Antibody Fv variants against an ArsR family regulator

The target is an ArsR family transcriptional regulator from Euryarchaeota, possibly a single domain of it. Its site is a largely helical surface around the N-terminus, rich in lysine and arginine.

Target sequence: MYQRILKLLENEESPLSAETISEKTKESLMKTKSLLLRLQEEGKVESTKKDDIIVWQIKKKDDVEKKFEKMGR

Starting Fv: VH: EVQLVESGGGLVQPGRSLRLSCTASGFTFSDSLMSWVRQAPGKGLEWVAEIEEDNDIIHTEYAESVKGRFTISRDDSKSIVYLQMNSLRTEDTALYYCTRTTDVYDPELQFFSFFMDVWGKGTTVTVSS VL: DIQMTQSPSSVSASVGDRVTITCRASQSILSLVNWYQQKPGKAPKLLIYAASNLQSGVPSRFSGSGSGTDFTLTISSLQPEDFASYFCQQSFSRPLTFGGGTKVEME

Predicted starting complex, target first:
Amino acid sequence: MYQRILKLLENEESPLSAETISEKTKESLMKTKSLLLRLQEEGKVESTKKDDIIVWQIKKKDDVEKKFEKMGR
Amino acid sequence: EVQLVESGGGLVQPGRSLRLSCTASGFTFSDSLMSWVRQAPGKGLEWVAEIEEDNDIIHTEYAESVKGRFTISRDDSKSIVYLQMNSLRTEDTALYYCTRTTDVYDPELQFFSFFMDVWGKGTTVTVSS
Amino acid sequence: DIQMTQSPSSVSASVGDRVTITCRASQSILSLVNWYQQKPGKAPKLLIYAASNLQSGVPSRFSGSGSGTDFTLTISSLQPEDFASYFCQQSFSRPLTFGGGTKVEME
Repeated sequence: MYQRILKLLENEESPLSAETISEKTKESLMKTKSLLLRLQEEGKVESTKKDDIIVWQIKKKDDVEKKFEKMGR
Repeated sequence: EVQLVESGGGLVQPGRSLRLSCTASGFTFSDSLMSWVRQAPGKGLEWVAEIEEDNDIIHTEYAESVKGRFTISRDDSKSIVYLQMNSLRTEDTALYYCTRTTDVYDPELQFFSFFMDVWGKGTTVTVSS
Repeated sequence: DIQMTQSPSSVSASVGDRVTITCRASQSILSLVNWYQQKPGKAPKLLIYAASNLQSGVPSRFSGSGSGTDFTLTISSLQPEDFASYFCQQSFSRPLTFGGGTKVEME
């Protein structure tokens, strides 16, 4: 379920509202919001405010984080 | 290789109950959206119910004609989908198919498409007095 | 609920004929329509998903087109194994709904 949310956000150029994510993934709005909060808690997505609307996108890893992940392999 | 095998159909009287089972093999069951679709004799296809589970969150949906009477459930450890059918009516008489629904992301539509790419042979439910 | 109106209900055709089946949605469903083939006594088989995507293992003589409300399944040159019933199905919203079917039978 939230794998579809991640796939959608990975392929979008701009952040999306929970309402748009709900429509595009065919999940209820309430479940979509719950999944987004869970994904944010897991560090996979982040929210920002754009034009008084909360929008969501993939949380980007910095270069140091990427290096440590490769070294831990 | 990929298979769905339904069982538990039979002849029952109106008002009685039946439990259908669908055993899946040849694919990763835990990632699958599973559905029941029925076909009354000589009729078209009617979507009945679907189930998908992610962690401790279960998503189910039902056709209005069965809501409150039918319950879809799954046991991921056994790769089985169930359809508990209570308060059966003569109009529930049909061949019941178990299906796997696959989704793909369409970059051009920026939308998910869903389709039933695997079907079982079905199990027959006859509700008659 | 989204109604899928499929036409014709039956068509008589010969091997080699071009067969066209149409499906109309009661509202716009983007391109979120699937097509299934069902032979007598058999389960349905997916042919096309999302209006125009051919499922793996399906012969290239099958094609789909359309968007919005009007959709078409075409068999460019009918083969003996293509005599069957065909169903469209919308996957835009629940409840998922099927067209009434089109029976393609030998002339």

All structures and binding outcomes here are computed, not measured. Numbering runs sequentially along each chain and follows no antibody scheme.

At the start, heavy-chain CDR-H2 meets target M1, Y2, R4 and R38. CDR-H3 lies along target residues from R4 to E12 and from E23 to K26, and light-chain CDR-L3 also reaches K26. Each design makes one substitution in the baseline, the best design so far.

All told, heavy-chain F111->T is predicted to bind the target more strongly. In CDR-H3, the phenylalanine rests against target E23, K24 and K26, whereas threonine hydrogen-bonds to the K24 backbone. Heavy-chain I57 also gains contact with target M1. A small polar group may suit this charged patch better than a ring. The design becomes the baseline.

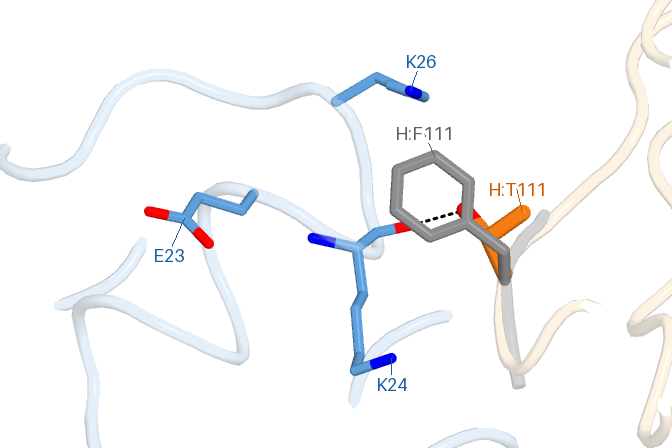
Heavy-chain F111->T, with the old side chain gray, the new one orange, and target E23, K24 and K26 blue. Throughout, dashed lines are the polar contacts of just the one model drawn; some don't hold up in repeat predictions, and the text doesn't count them.

Binding-wise, heavy-chain Y105->R is essentially unchanged in the prediction. The CDR-H3 tyrosine lies against target K7, L8 and N11. With arginine the Fv adopts a different pose, where the new side chain bonds to the backbone of target D52 and touches target I53 and I54. The tie therefore says little about arginine at the original site, and tyrosine stays.

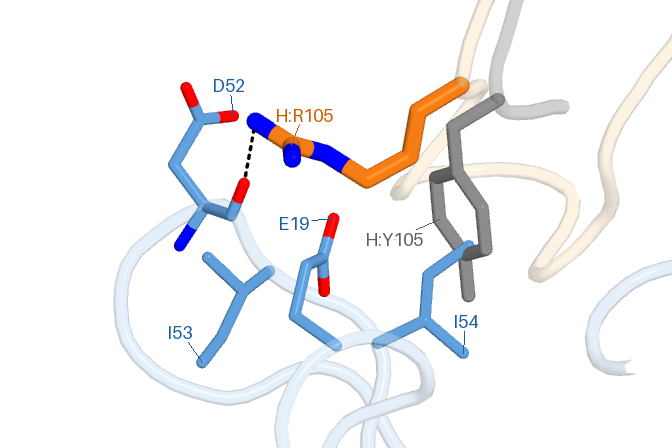
Heavy-chain Y105->R near target E19, D52, I53 and I54, with the old binder overlaid on the new pose.

Against the baseline, heavy-chain D54->W loses heavily on predicted affinity. This CDR-H2 aspartate nestles against target M1 and Y2 and hydrogen-bonds to their backbone. Tryptophan yields no reliable placement, probably because it is too bulky and cannot accept those bonds.

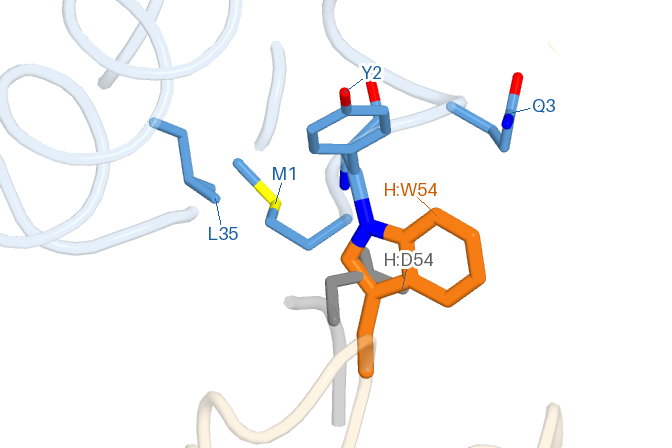
Heavy-chain D54->W with target M1, Y2, Q3 and L35.

Overall, light-chain F92->Q is expected to bind more tightly. This CDR-L3 position keeps its backbone hydrogen bond to target K26, and glutamine adds one from its side chain. A polar partner for the lysine plausibly outweighs the accompanying loss of a bond between heavy-chain H59 and target E27. The substitution is carried forward.

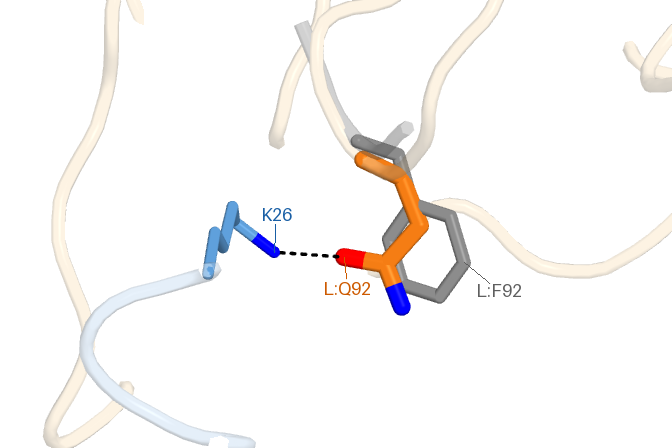
Light-chain F92->Q beside target K26.

In binding terms, heavy-chain N55->Y is a predicted improvement. Asparagine in CDR-H2 only grazes target Y2 and R38, while tyrosine packs against Y2, L35, R38 and E42 and hydrogen-bonds to E42. The larger side chain appears to fill unused space. Nearby, heavy-chain I57 trades target M1 for S34, and heavy-chain H59 settles against target E27 and regains its bond. Tyrosine joins the baseline.

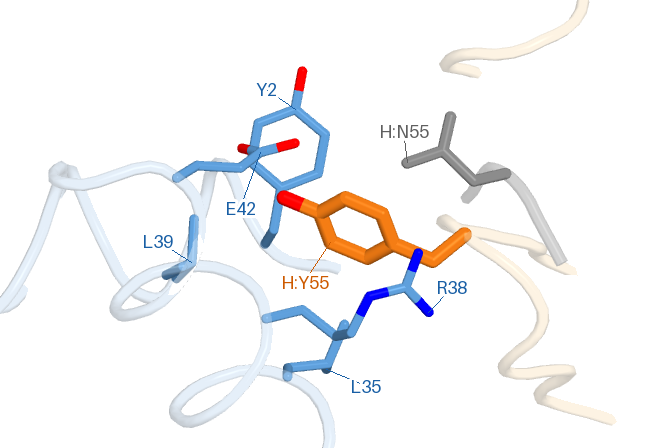
Heavy-chain N55->Y among target Y2, L35, R38, L39 and E42.

Compared with the baseline, heavy-chain F114->S falls far behind on computed affinity. The CDR-H3 ring lies against target R4 and K26, and the serine design has no dependable pose. Arginine and lysine have long hydrocarbon stems, which a ring can cover and serine presumably cannot.

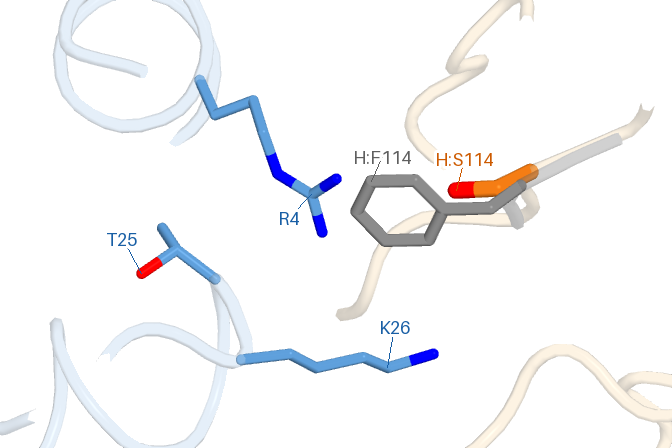
Heavy-chain F114->S with target R4, T25 and K26.

On balance, heavy-chain D56->N is modelled to bind no differently. The CDR-H2 aspartate forms a salt bridge with target R38, whereas asparagine holds no lasting contact. Heavy-chain Y55 picks up target L39. Either the bridge contributes little or the new packing offsets its loss. The baseline keeps aspartate.

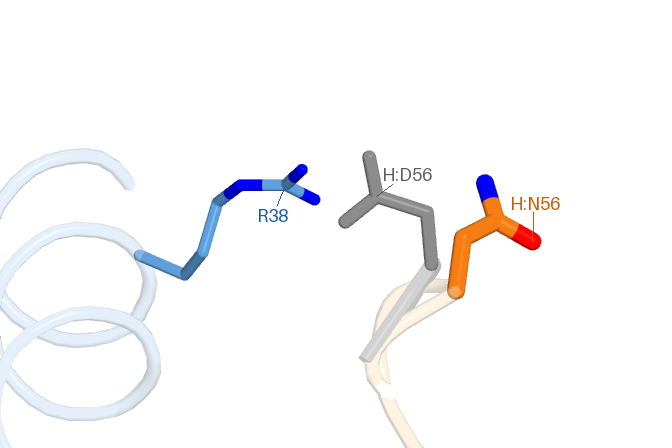
Heavy-chain D56->N beside target R38.

Binding-wise, heavy-chain E53->S is predicted to be impaired. The CDR-H2 glutamate only brushes target M1, serine makes no consistent contact, and heavy-chain H59 gains contact with target K31. These small changes do not explain the loss.

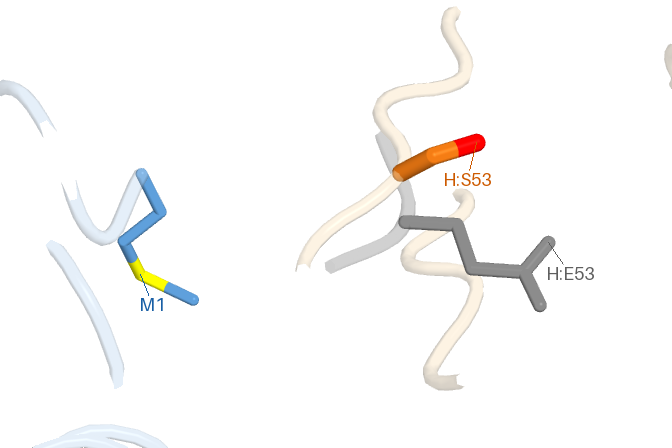
Heavy-chain E53->S near target M1.

Against the baseline, heavy-chain Q110->D ties on predicted affinity. The CDR-H3 glutamine hydrogen-bonds to target E12 and, through its own backbone, to target K24. Aspartate packs and forms a salt bridge with K24 but brings a negative charge near E12, and light-chain S91 loses its backbone bond to target K26. Gains and costs seem to cancel, and glutamine stays.

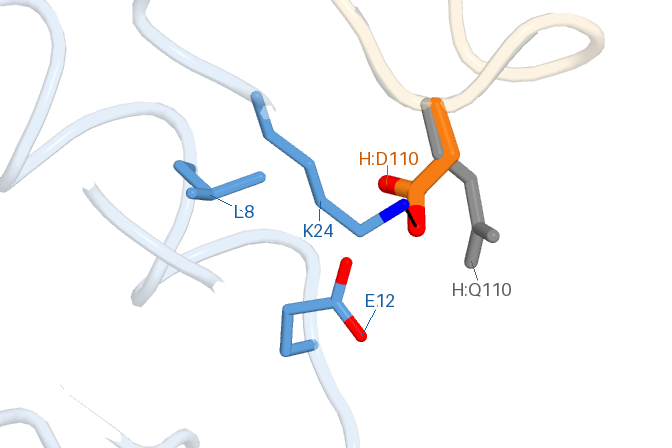
Heavy-chain Q110->D with target L8, E12 and K24.

All told, heavy-chain F112->N is expected to bind far more weakly. This CDR-H3 phenylalanine spans target R4, K7, L8 and T25, while asparagine reaches only R4. The lost nonpolar packing is the likely cause, and new contacts between heavy-chain Q110 and target K24 do not make up for it.

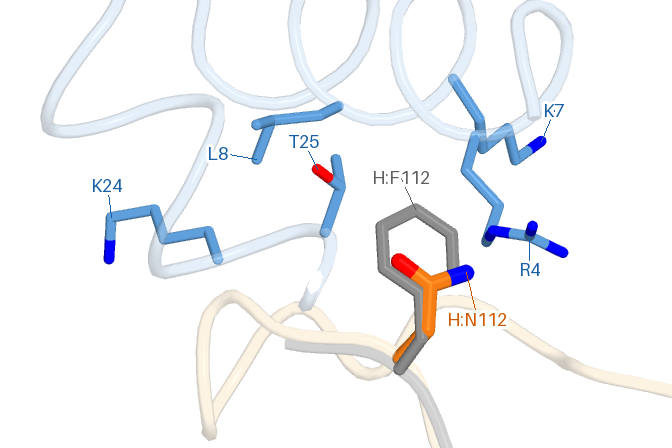
Heavy-chain F112->N among target R4, K7, L8, K24 and T25.

Predicted binding is about unchanged with heavy-chain Y55->R. Arginine keeps the contact with target Y2 and turns the hydrogen bond to E42 into a salt bridge, but gives up L35 and R38 and approaches the like-charged K44. Heavy-chain E52 loses its bond to target M1 and nears the acidic E27, heavy-chain H59 loses its bond to E27, and heavy-chain I57 shifts from target S34 to M1. The salt bridge may compensate for these losses. Tyrosine is retained.

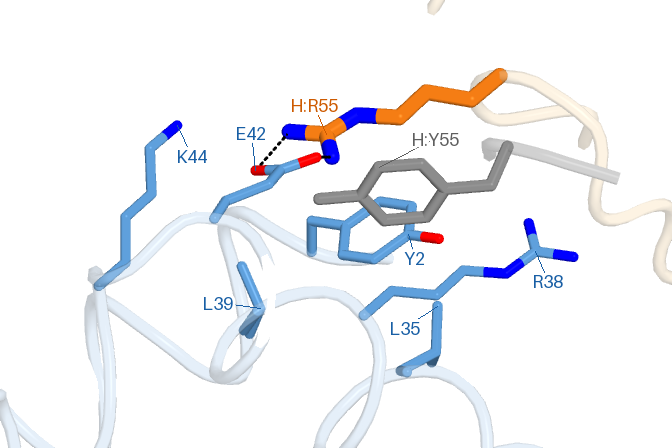
Heavy-chain Y55->R with target Y2, L35, R38, E42 and K44.

Relative to the baseline, heavy-chain I57->W loses by a wide margin on modelled affinity. The CDR-H2 isoleucine fits against target K31, S34 and L35. Tryptophan exchanges L35 for M30 and hydrogen-bonds to S34, while heavy-chain H59 comes away from target E27. The bulky ring seems to disturb the loop's fit despite its added bond.

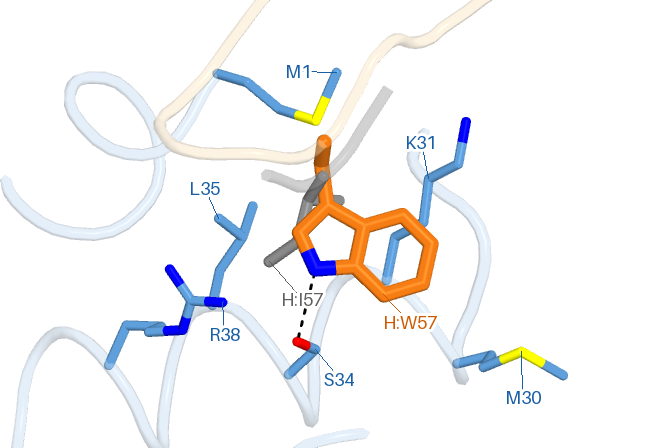
Heavy-chain I57->W near target M30, K31, S34 and L35.

Overall, heavy-chain Y55->P is predicted to bind more weakly. Proline touches only target Y2, leaving L35, R38 and E42. Heavy-chain I57 gains target M1, but heavy-chain H59 parts from target E27 and light-chain S91 loses its bond to target K26. Since tyrosine and arginine do better here than asparagine or proline, reaching E42 with a polar tip may be what counts.

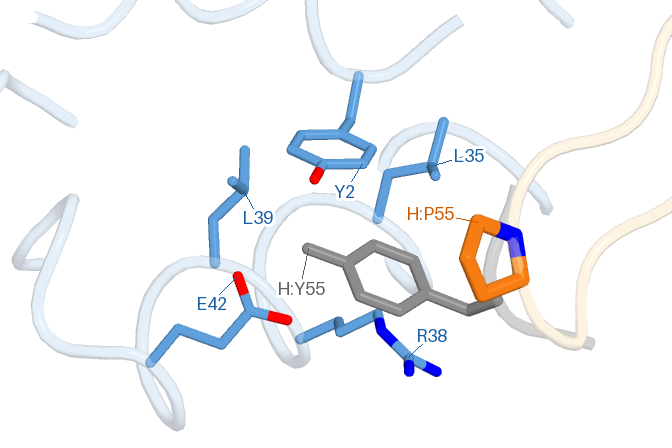
Heavy-chain Y55->P with target Y2, L35, R38, L39 and E42.

In binding terms, heavy-chain I57->Q is computed to be impaired. Glutamine merely skims target K31 and S34 and misses L35, all of which isoleucine packs against. The links from heavy-chain H59 to target E27 and from light-chain S91 to target K26 also go. Together with the tryptophan result, this suggests a preference for a medium-sized aliphatic side chain.

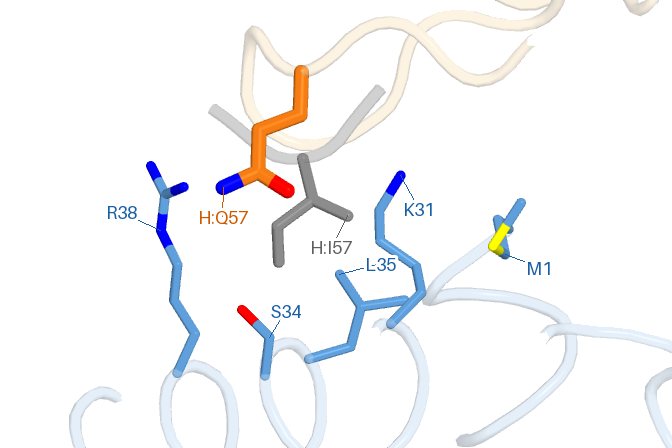
Heavy-chain I57->Q near target K31, S34 and L35.

Against the baseline, light-chain S91->T draws level on expected affinity. Both residues bond to target K26 through the CDR-L3 backbone, so the extra methyl group probably has little to act on. Serine stays.

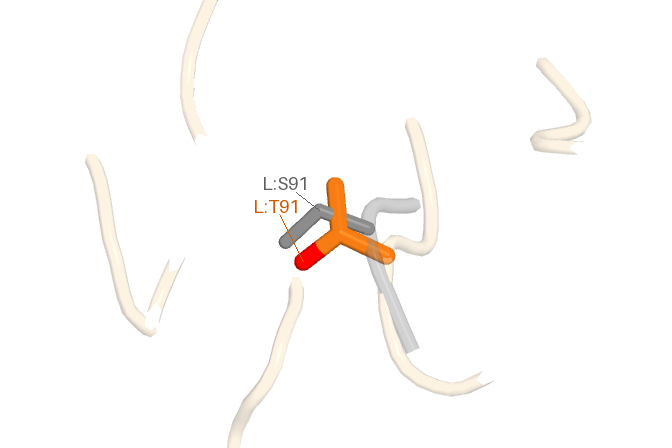
Light-chain S91->T, with no target residue close enough to be drawn.

All told, heavy-chain D54->V is modelled to bind more weakly. Valine gives up the aspartate's hold on target M1 and Y2 and only grazes L35, while heavy-chain E52 ends up near the like-charged target E27. As both valine and tryptophan fall short, the backbone hydrogen bonds likely matter as well as size.

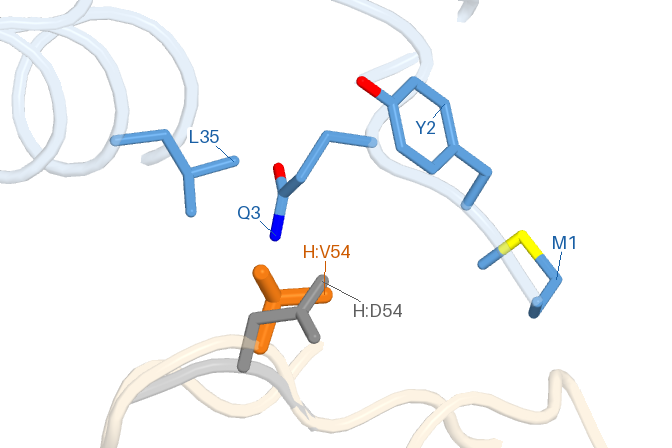
Heavy-chain D54->V with target M1, Y2, Q3 and L35.

Binding-wise, heavy-chain F112->Q is predicted to be severely impaired. Where phenylalanine covers target R4, K7, L8 and T25, the glutamine design cannot be placed with confidence. Neither amide replaces the ring, which points to a need for nonpolar bulk.

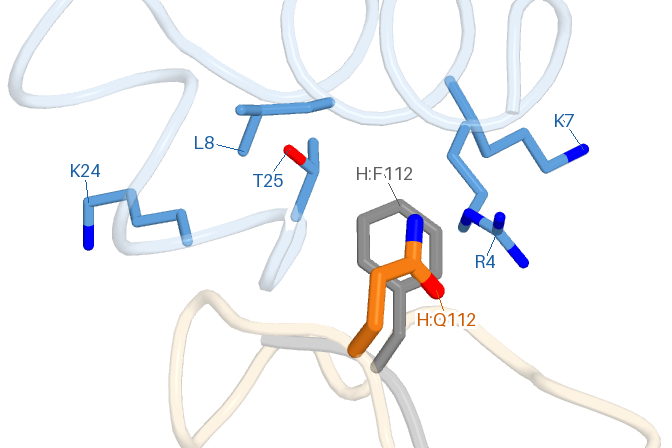
Heavy-chain F112->Q among target R4, K7, L8, K24 and T25.

The best design combines heavy-chain F111->T and N55->Y with light-chain F92->Q. Its interface is confidently modelled, and its predicted binding is far better than that of the starting Fv.

Final Fv: VH: EVQLVESGGGLVQPGRSLRLSCTASGFTFSDSLMSWVRQAPGKGLEWVAEIEEDYDIIHTEYAESVKGRFTISRDDSKSIVYLQMNSLRTEDTALYYCTRTTDVYDPELQTFSFFMDVWGKGTTVTVSS VL: DIQMTQSPSSVSASVGDRVTITCRASQSILSLVNWYQQKPGKAPKLLIYAASNLQSGVPSRFSGSGSGTDFTLTISSLQPEDFASYFCQQSQSRPLTFGGGTKVEME

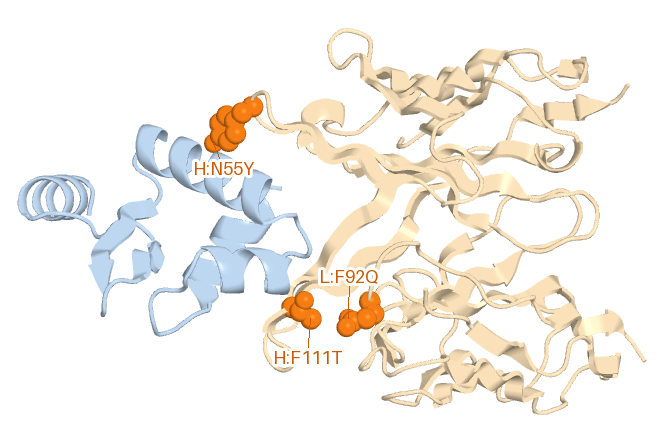
The final complex, with the target pale blue, the binder pale orange and side chains that differ from the start as orange spheres.

For this target, the predictions favor an interface carried by CDR-H2 and CDR-H3. Heavy-chain F112 and F114 supply aromatic packing around target R4, and heavy-chain D54 offers a compact hydrogen-bond acceptor to the target's N-terminal backbone. Heavy-chain position 57 does best with the aliphatic isoleucine, and position 55 with a long side chain, tyrosine or arginine, that reaches target E42. Near target K24 and K26, hydrogen-bonding heavy-chain T111 and light-chain Q92 are preferred over phenylalanine.

Conservative substitutions at heavy-chain 56 and 110 and light-chain 91 make little predicted difference. On the heavy chain, the predictions argue against polar replacements for the rings at 112 and 114, hydrophobic residues at 54, oversized or polar residues at 57, short side chains at 55 and, for reasons that remain unclear, serine at 53.